The target is 2-iminobutanoate/2-iminopropanoate deaminase: MKKEIIHTPRAPKAIGPYSQAIKTSNLLFTSGQLPIDPVTGEVSGDISVQTRRVLENLTAILNAAGGSIDDVIKATVFITDLSNFGAMNSVYSSYFKTSPPARSTVEVSGLAKNALVEIEVVAQIGGEG

The starting antibody Fv, numbered sequentially along each chain: VH: EVQLQQSGAELVKPGASVKLSCTASGFPSIYDVWHWVKQRPEQGLEWIGRIFPLLNHIKYDPKFQGKATITADTSSNSAYLQLSSLTSEDTAVYYCSRQRDSIPLLYWGQGTLVTVSA VL: DIQMTQSPSSLSASLGGKVTITCKASQDINKYIAWYQHKPGKGPRLLIHYASRLQPGIPSRFSGSGSGRDYSFSISNLEPEDIATYYCLQYKRLSTFGGGTKLEIK

A model of the two together, with the target as the first chain:
């Protein structure tokens, strides 16, 4: 089983011992994506802006692997305060319109860069009919 | 628009418990979050805690752990604050409030006076 | 958790003047701060959220600014109805009110 490292400058660069994503066979596993602007390296905005940034970062990684957001089969959402669930969910739903992935949403005590939300996904890319 | 109606004033004895209520009308959302706030006489506002009814997710300020219990009833669009083991420190006006989306404590009730007296 | 230090605790100013109230958070709150007006006998009223977003129906003479840990709230062209106590609230994680600022006009 071959491990393929996925990298793109259109998502935040890895700043430690991890890859943006790993592809094996037709499955892609992303690192948790923070709402970091890949150009400035900063996190800004409210929960809606941050959720959008996270999903754009994931989209960039998926595209670099030859897929799209529509290929996601599992999403895990980490949020620092569940009272933001409604606002996060509103943005999230605009990206996962048809056949949405399985999802877990959990509250955590904190995220890097003082972020409000982080999302990781598993996607199926390049499967055969 | 949402309107919040709180239960009436309470006169209670030390050591007892009291349960305050707040009912929403108008156009509430299933994503709204209830908050409770305390104001002692001549003192500032203190956040007690919140409940997100959709997920039954409840958080308290550490100062109110063990003192306050927040519950909600989605069928009646109501929230409740129970205060236990009452002392003179619990004499205050208690407000309910609702958060909508990313707008904090947007709608407010009129307040309920609780007086703890021997 | 996150503490809010609000200054000053009270202040007095002339009609038509300008006042500024500050809140300092114990940690970065990413503009998750709101400002409330509270008059006796009524529930508090939301004026500003997310540091600078004015609520509908609130006059533009109310304003807010800041980032990180340091935030300011100002009222210009003071009117008699502005006599109230003002509170900041952090809402990044749980919620914490500042100590309040009692405004008198004279």
């Amino acid at each position: 089983m071959k491990k393929e490292i996925i990298h793109t400058p259109r998502a935040p660069k890895a700043i430690g011992p991890y890859s943006q994503a790993i592809k094996t066979s037709n499955l892609l596993f992303t690192s948790g994506q923070l709402p970091i602007d890949p150009v400035t390296g900063e996190v800004s905005g409210d929960i809606s802006v941050q959720t959008r940034r996270v999903l754009e970062n994931l989209t960039a990684i998926l595209n670099a692997a030859g897929g799209s957001i529509d290929d996601v089969i599992k999403a895990t959402v980490f949020i620092t305060d569940l009272s933001n669930f409604g606002a996060m969910n509103s943005v999230y739903s605009s990206y996962f319109k048809t056949s949405p992935p399985a999802r877990s949403t959990v509250e955590v005590s904190g995220l890097a860069k003082n972020a409000l939300v982080e999302i990781e996904v598993v996607a199926q890319i390049g499967g055969e009919g | 628009e949402v309107q919040l109606q709180q239960s009436g004033a309470e006169l209670v004895k030390p050591g007892a418990s009291v349960k305050l209520s707040c009912t929403a009308s108008g156009f509430p959302s299933i994503y709204d979050v209830w908050h409770w706030v305390k104001q002692r006489p001549e003192q500032g506002l203190e956040w007690i805690g919140r409940i997100f009814p959709l997920l039954n997710h409840i958080k308290y300020d550490p100062k109110f752990q063990g003192k306050a219990t927040i519950t909600a009833d989605t069928s009646s669009n109501s929230a409740y604050l129970q205060l236990s083991s009452l002392t003179s420190e619990d004499t205050a006006v208690y407000y309910c409030s609702r958060q909508r989306d990313s707008i904090p404590l947007l709608y407010w009730g009129q307040g309920t006076l609780v007086t703890v007296s021997a | 958790d996150i503490q809010m230090t609000q200054s000053p605790s009270s202040l007095s100013a002339s009609l038509g003047g300008k006042v500024t109230i500050t809140c300092k958070a114990s940690q970065d709150i990413n503009k998750y701060i709101a400002w409330y007006q509270h008059k006796p006998g009524k529930g508090p009223r939301l004026l500003i959220h997310y540091a600078s977003r004015l609520q509908p129906g609130i006059p533009s003479r109310f304003s807010g600014s800041g980032s990180g840990r340091d935030y300011s709230f100002s009222i210009s062209n003071l009117e008699p109805e502005d006599i109230a106590t003002y509170y900041c609230l952090q809402y990044k994680r749980l919620s914490t009110f500042g100590g309040g600022t009692k405004l008198e006009i004279k």

All structures and outcomes here are computed predictions, untested by experiment.

The first design pairs heavy-chain Phe52Ser with light-chain Tyr50Phe. Phe52 rests against target Phe85, while Tyr50 lies on target Gly45 and Asp46 and hydrogen-bonds to their backbone. The design ranks lower than the start. No reliable pose emerges, and either the missing ring or the missing hydroxyl could be responsible.

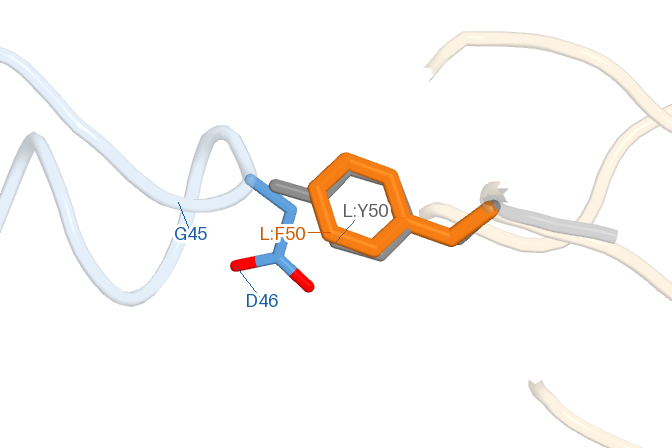
Light-chain Tyr50Phe beside target Gly45 and Asp46, with the old side chain gray, the new one orange and target residues blue. In every panel, a dashed line is a polar contact in that particular model; some don't hold up in repeat predictions, and the text doesn't count them.

Heavy-chain Tyr31Ile and Arg50Leu replace a ring touching target Phe85 and Gly86, and an arginine that contacts target Ser83 and forms salt bridges with Asp81 and Glu107. The modelled interface deteriorates sharply, leaving the pose uncertain. Leucine cannot pair with carboxylates, a plausible cost, although the two swaps are not separated.

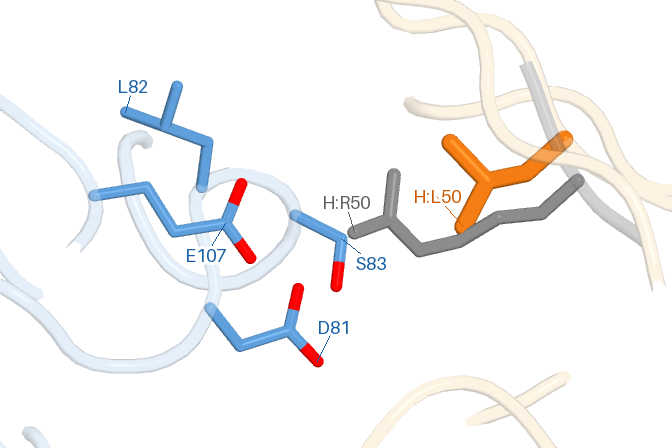
Heavy-chain Arg50Leu near target Asp81, Ser83 and Glu107.

Next, heavy-chain Phe52Leu alters the contact with target Phe85, and light-chain Asn30Arg replaces an amide bonded to the backbone of target Gly45. This design ranks far lower and cannot be placed with confidence. Leucine may cover Phe85 less well than a ring, or arginine may fit poorly.

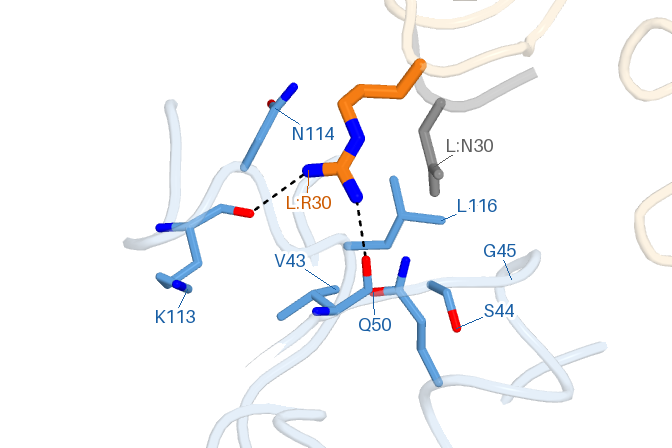
Light-chain Asn30Arg among target Val43, Gly45, Lys113 and Asn114.

Heavy-chain Phe52Asn, again opposite target Phe85, comes with light-chain Tyr32Phe. Tyr32 touches target Asp46 and Leu116 and hydrogen-bonds to the Ile47 backbone. The result is a much lower rank, with no dependable pose. Every design lacking Phe52 has suffered, suggesting that its ring matters, but each carries a second swap.

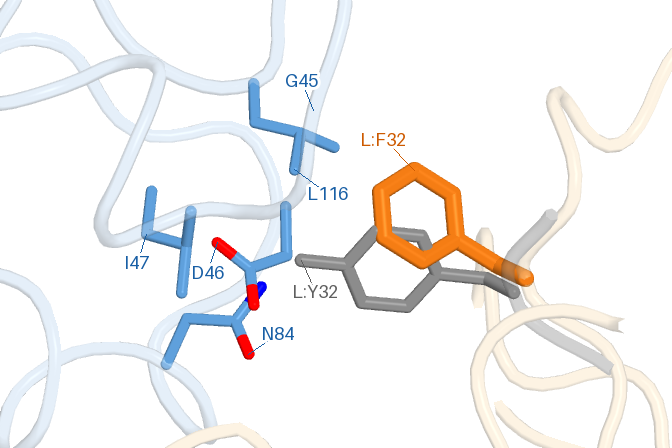
Light-chain Tyr32Phe with target Asp46, Ile47 and Leu116.

Heavy-chain His57Asn changes a single CDR-H2 residue lying against target Leu82. The modelled interface improves, and this becomes the parent sequence. Asn57 keeps the contact and heavy-chain Phe52 now reaches Leu82 too, although light-chain contacts from Asn30 to target Gly45 and from Arg93 to target Ser109 lapse. The smaller side chain may let the loop settle around the leucine.

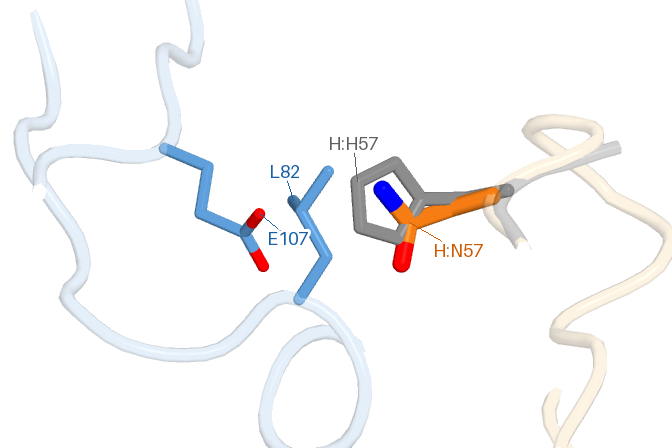
Heavy-chain His57Asn near target Leu82 and Glu107.

In the same loop, heavy-chain Leu54Met and Leu55Ile replace one leucine that grazes target Phe85 and another that sits against both Leu82 and Phe85. The design ranks far below the parent sequence, and its contacts cannot be assigned reliably. Since both swaps preserve hydrophobicity, shape is the likelier problem.

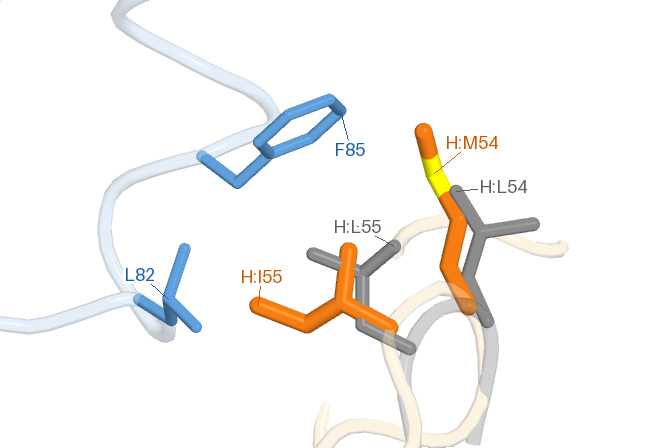
Heavy-chain Leu54Met and Leu55Ile, overlaid on the earlier pose, with target Leu82 and Phe85.

Light-chain Tyr50Arg exchanges the CDR-L2 ring that covers and hydrogen-bonds to target Gly45 and Asp46. A steep deterioration of the modelled interface follows, without a credible pose. Despite the nearby aspartate, a flexible cation apparently cannot stand in for tyrosine's flat face and hydroxyl.

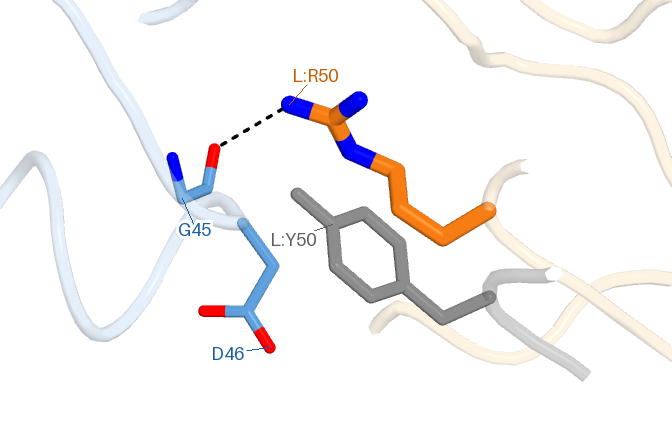
Light-chain Tyr50Arg opposite target Gly45 and Asp46.

Heavy-chain Val33Phe enlarges a residue touching target Ser83, while light-chain Tyr32Leu replaces the partner of target Asp46, Ile47 and Leu116. The pair ranks lower. In a shifted pose, Phe33 meets target Leu82 and Ser83, Leu32 finds no consistent partner, and heavy-chain Arg50 loses both salt bridges. The added bulk may displace that arginine, though either swap could drive the shift.

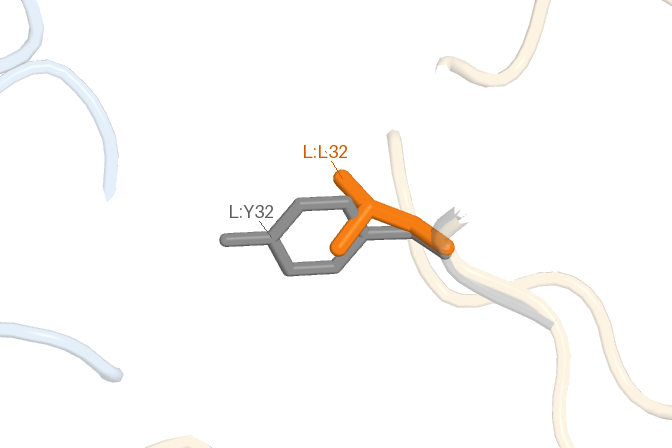
Light-chain Tyr32Leu, with the old binder superimposed on the new pose.

Heavy-chain Ser102Asn accompanies light-chain Tyr32His. Ser102, in CDR-H3, only brushes target Asp46, Ile47 and Ala87, whereas Tyr32 engages Asp46, Ile47 and Leu116. This design ranks higher, and both swaps enter the parent sequence. Asn102 hydrogen-bonds to Asp46, and His32 retains only the Asp46 contact. Further hydrogen bonds link heavy-chain Asn57 to target Glu107, and light-chain Asn30 and Lys92 to the target backbone. The amide's longer reach may help, but neither swap can take sole credit.

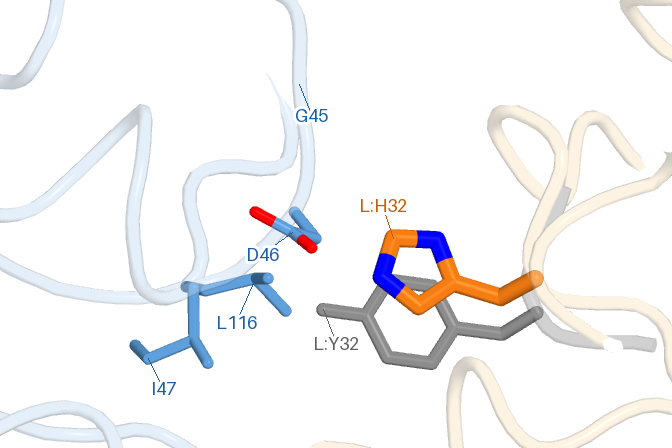
Light-chain Tyr32His beside target Asp46, Ile47 and Leu116.

Light-chain Tyr50Ile replaces the tyrosine, now resting on target Gly45 and Asp46 and bonded to the Asp46 backbone. The modelled interface deteriorates. Isoleucine touches only Asp46, and light-chain Arg53 loses its salt bridge to that residue. Hydrophobic bulk alone seems insufficient against this polar loop.

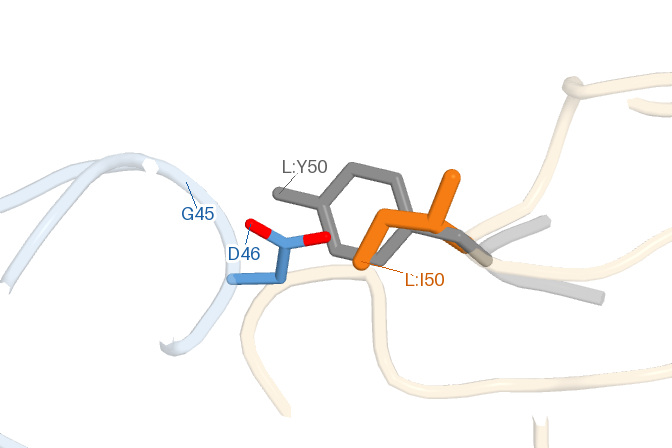
Light-chain Tyr50Ile with target Gly45 and Asp46.

Heavy-chain Asn102Glu and light-chain Arg93His change a hydrogen-bond donor to target Asp46 and a residue skimming target Ser109. The rank is essentially unchanged, so the parent sequence stays. Glu102 brings negative charge close to Asp46, and His93 makes no lasting contact. These contacts do not explain why the pair is tolerated.

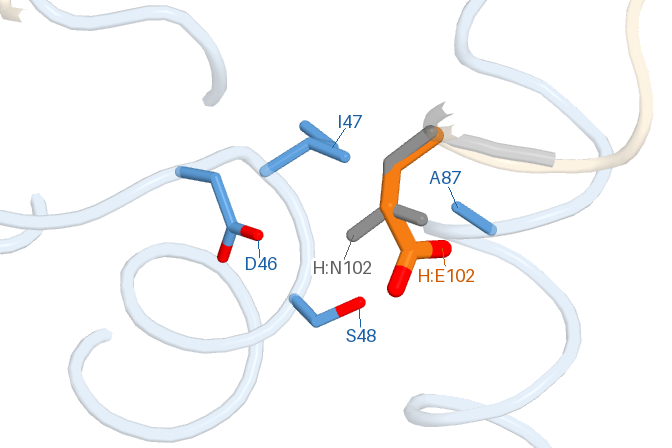
Heavy-chain Asn102Glu near target Asp46, Ile47, Ser48 and Ala87.

Heavy-chain Tyr31Glu and light-chain His32Gln remove two rings, the first against target Phe85 and Gly86, the second against Asp46. The design ranks much lower. Glu31 keeps its neighbours and hydrogen-bonds to target Asn89, while Gln32 touches target Leu116. However, light-chain Lys92 loses its hold on target Asn114 and Leu116, and heavy-chain Asn57 its bond to Glu107. Such losses may outweigh the new bond.

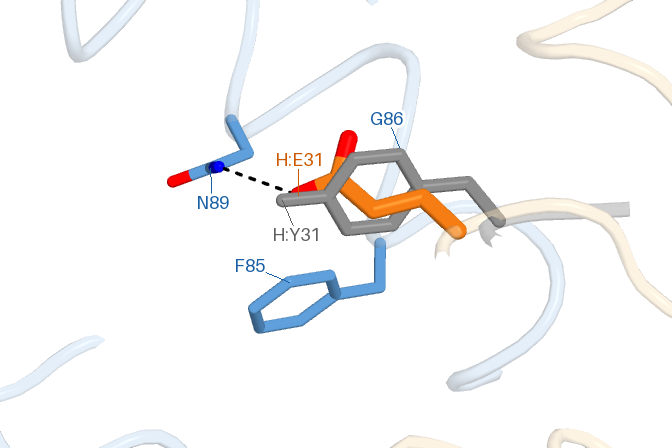
Heavy-chain Tyr31Glu facing target Phe85, Gly86 and Asn89.

Heavy-chain Pro28Val, at a site with no regular target contact, joins light-chain Asn30Gln, where asparagine bonds to the backbone of target Gly45. The modelled interface improves, and both swaps are kept. Val28 also lacks a steady partner, but Gln30 lies against target Asn114, which gains a hydrogen bond to the backbone of light-chain Asp28. Light-chain His32 leaves target Asp46. Glutamine's length may suit this spot, or removing proline may relax CDR-H1.

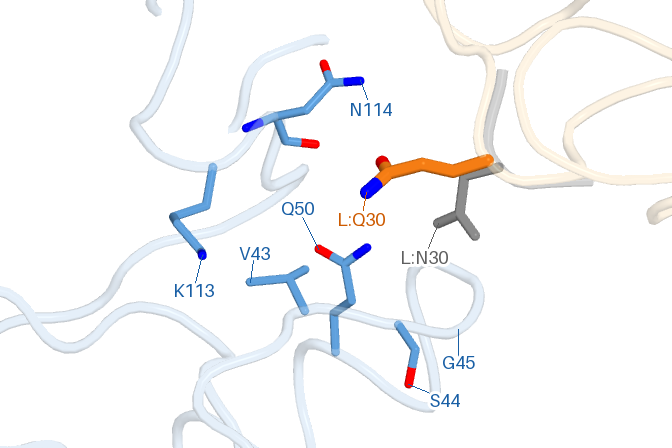
Light-chain Asn30Gln among target Val43, Gly45, Lys113 and Asn114.

Light-chain Gln30Arg then replaces that neighbour of target Asn114. It ranks lower. Arginine reaches target Val43 and bonds to the Lys113 and Asn114 backbone, but light-chain Asp28 loses its bond to Asn114 and Lys92 rearranges its own. Disturbing this network may cost more than the new contacts return.

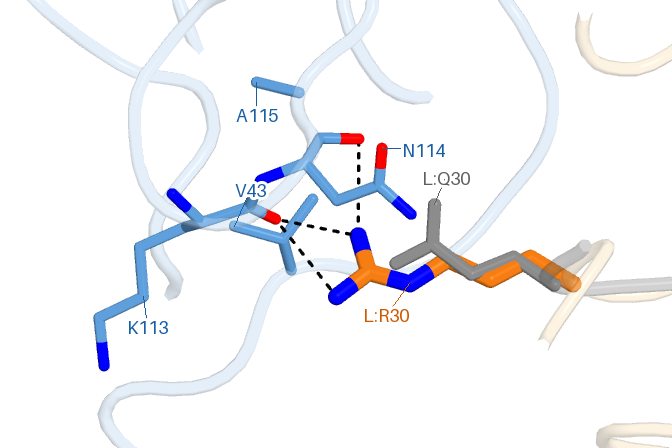
Light-chain Gln30Arg near target Val43, Lys113 and Asn114.

Light-chain Lys92Leu and Arg93Tyr alter CDR-L3, where lysine touches target Leu116 and bonds to the Asn114 backbone, and arginine bonds to the Ser109 backbone. The design holds about level and is not adopted. Leu92 merely grazes target Asp81 and Leu116, and Tyr93 has no stable contact. A new bond from light-chain Gln30 to the target Asn114 backbone may partly compensate.

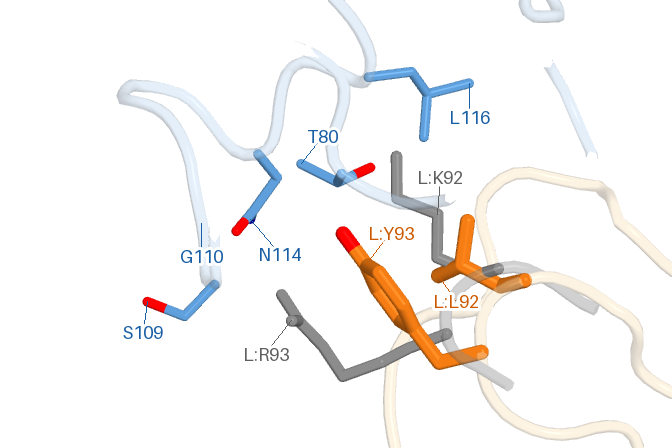
Light-chain Lys92Leu and Arg93Tyr with target Ser109, Asn114 and Leu116.

The best design carries heavy-chain Pro28Val, His57Asn and Ser102Asn with light-chain Asn30Gln and Tyr32His. It ranks far higher than the start, and its interface is predicted with moderate confidence.

Its sequence: VH: EVQLQQSGAELVKPGASVKLSCTASGFVSIYDVWHWVKQRPEQGLEWIGRIFPLLNNIKYDPKFQGKATITADTSSNSAYLQLSSLTSEDTAVYYCSRQRDNIPLLYWGQGTLVTVSA VL: DIQMTQSPSSLSASLGGKVTITCKASQDIQKHIAWYQHKPGKGPRLLIHYASRLQPGIPSRFSGSGSGRDYSFSISNLEPEDIATYYCLQYKRLSTFGGGTKLEIK

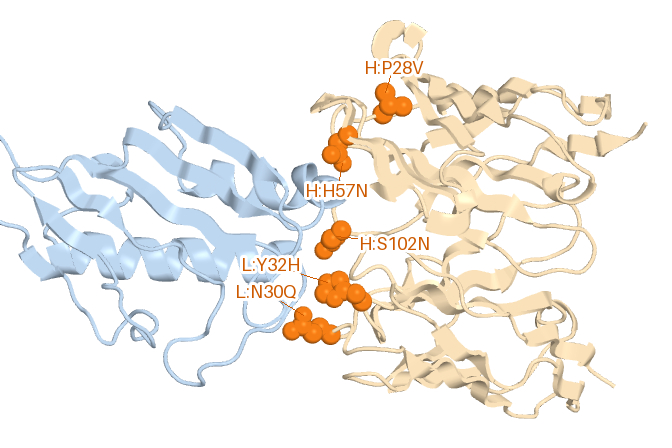
The final complex, with the target pale blue, the binder pale orange and side chains that differ from the start as orange spheres.

The predictions favor aromatic and closely fitted hydrophobic side chains over target Leu82 and Phe85, supplied by heavy-chain Tyr31, Phe52 and Leu55, with a compact asparagine at 57. Alongside, heavy-chain Arg50 and Lys59 offer positive charge to the target's Asp81 and Glu107 patch. Around target Asp46, the favored partners are light-chain Tyr50 and Arg53, with heavy-chain Asn102 as an apparently optional donor. Near target Asn114, light-chain position 30 prefers glutamine to arginine, while 92 and 93 appear more forgiving.

The models argue against replacing light-chain Tyr50 with isoleucine or arginine. On the weaker evidence of paired swaps, they also discourage removing heavy-chain Tyr31, Arg50 or Phe52, enlarging Val33, or reshaping Leu54 and Leu55.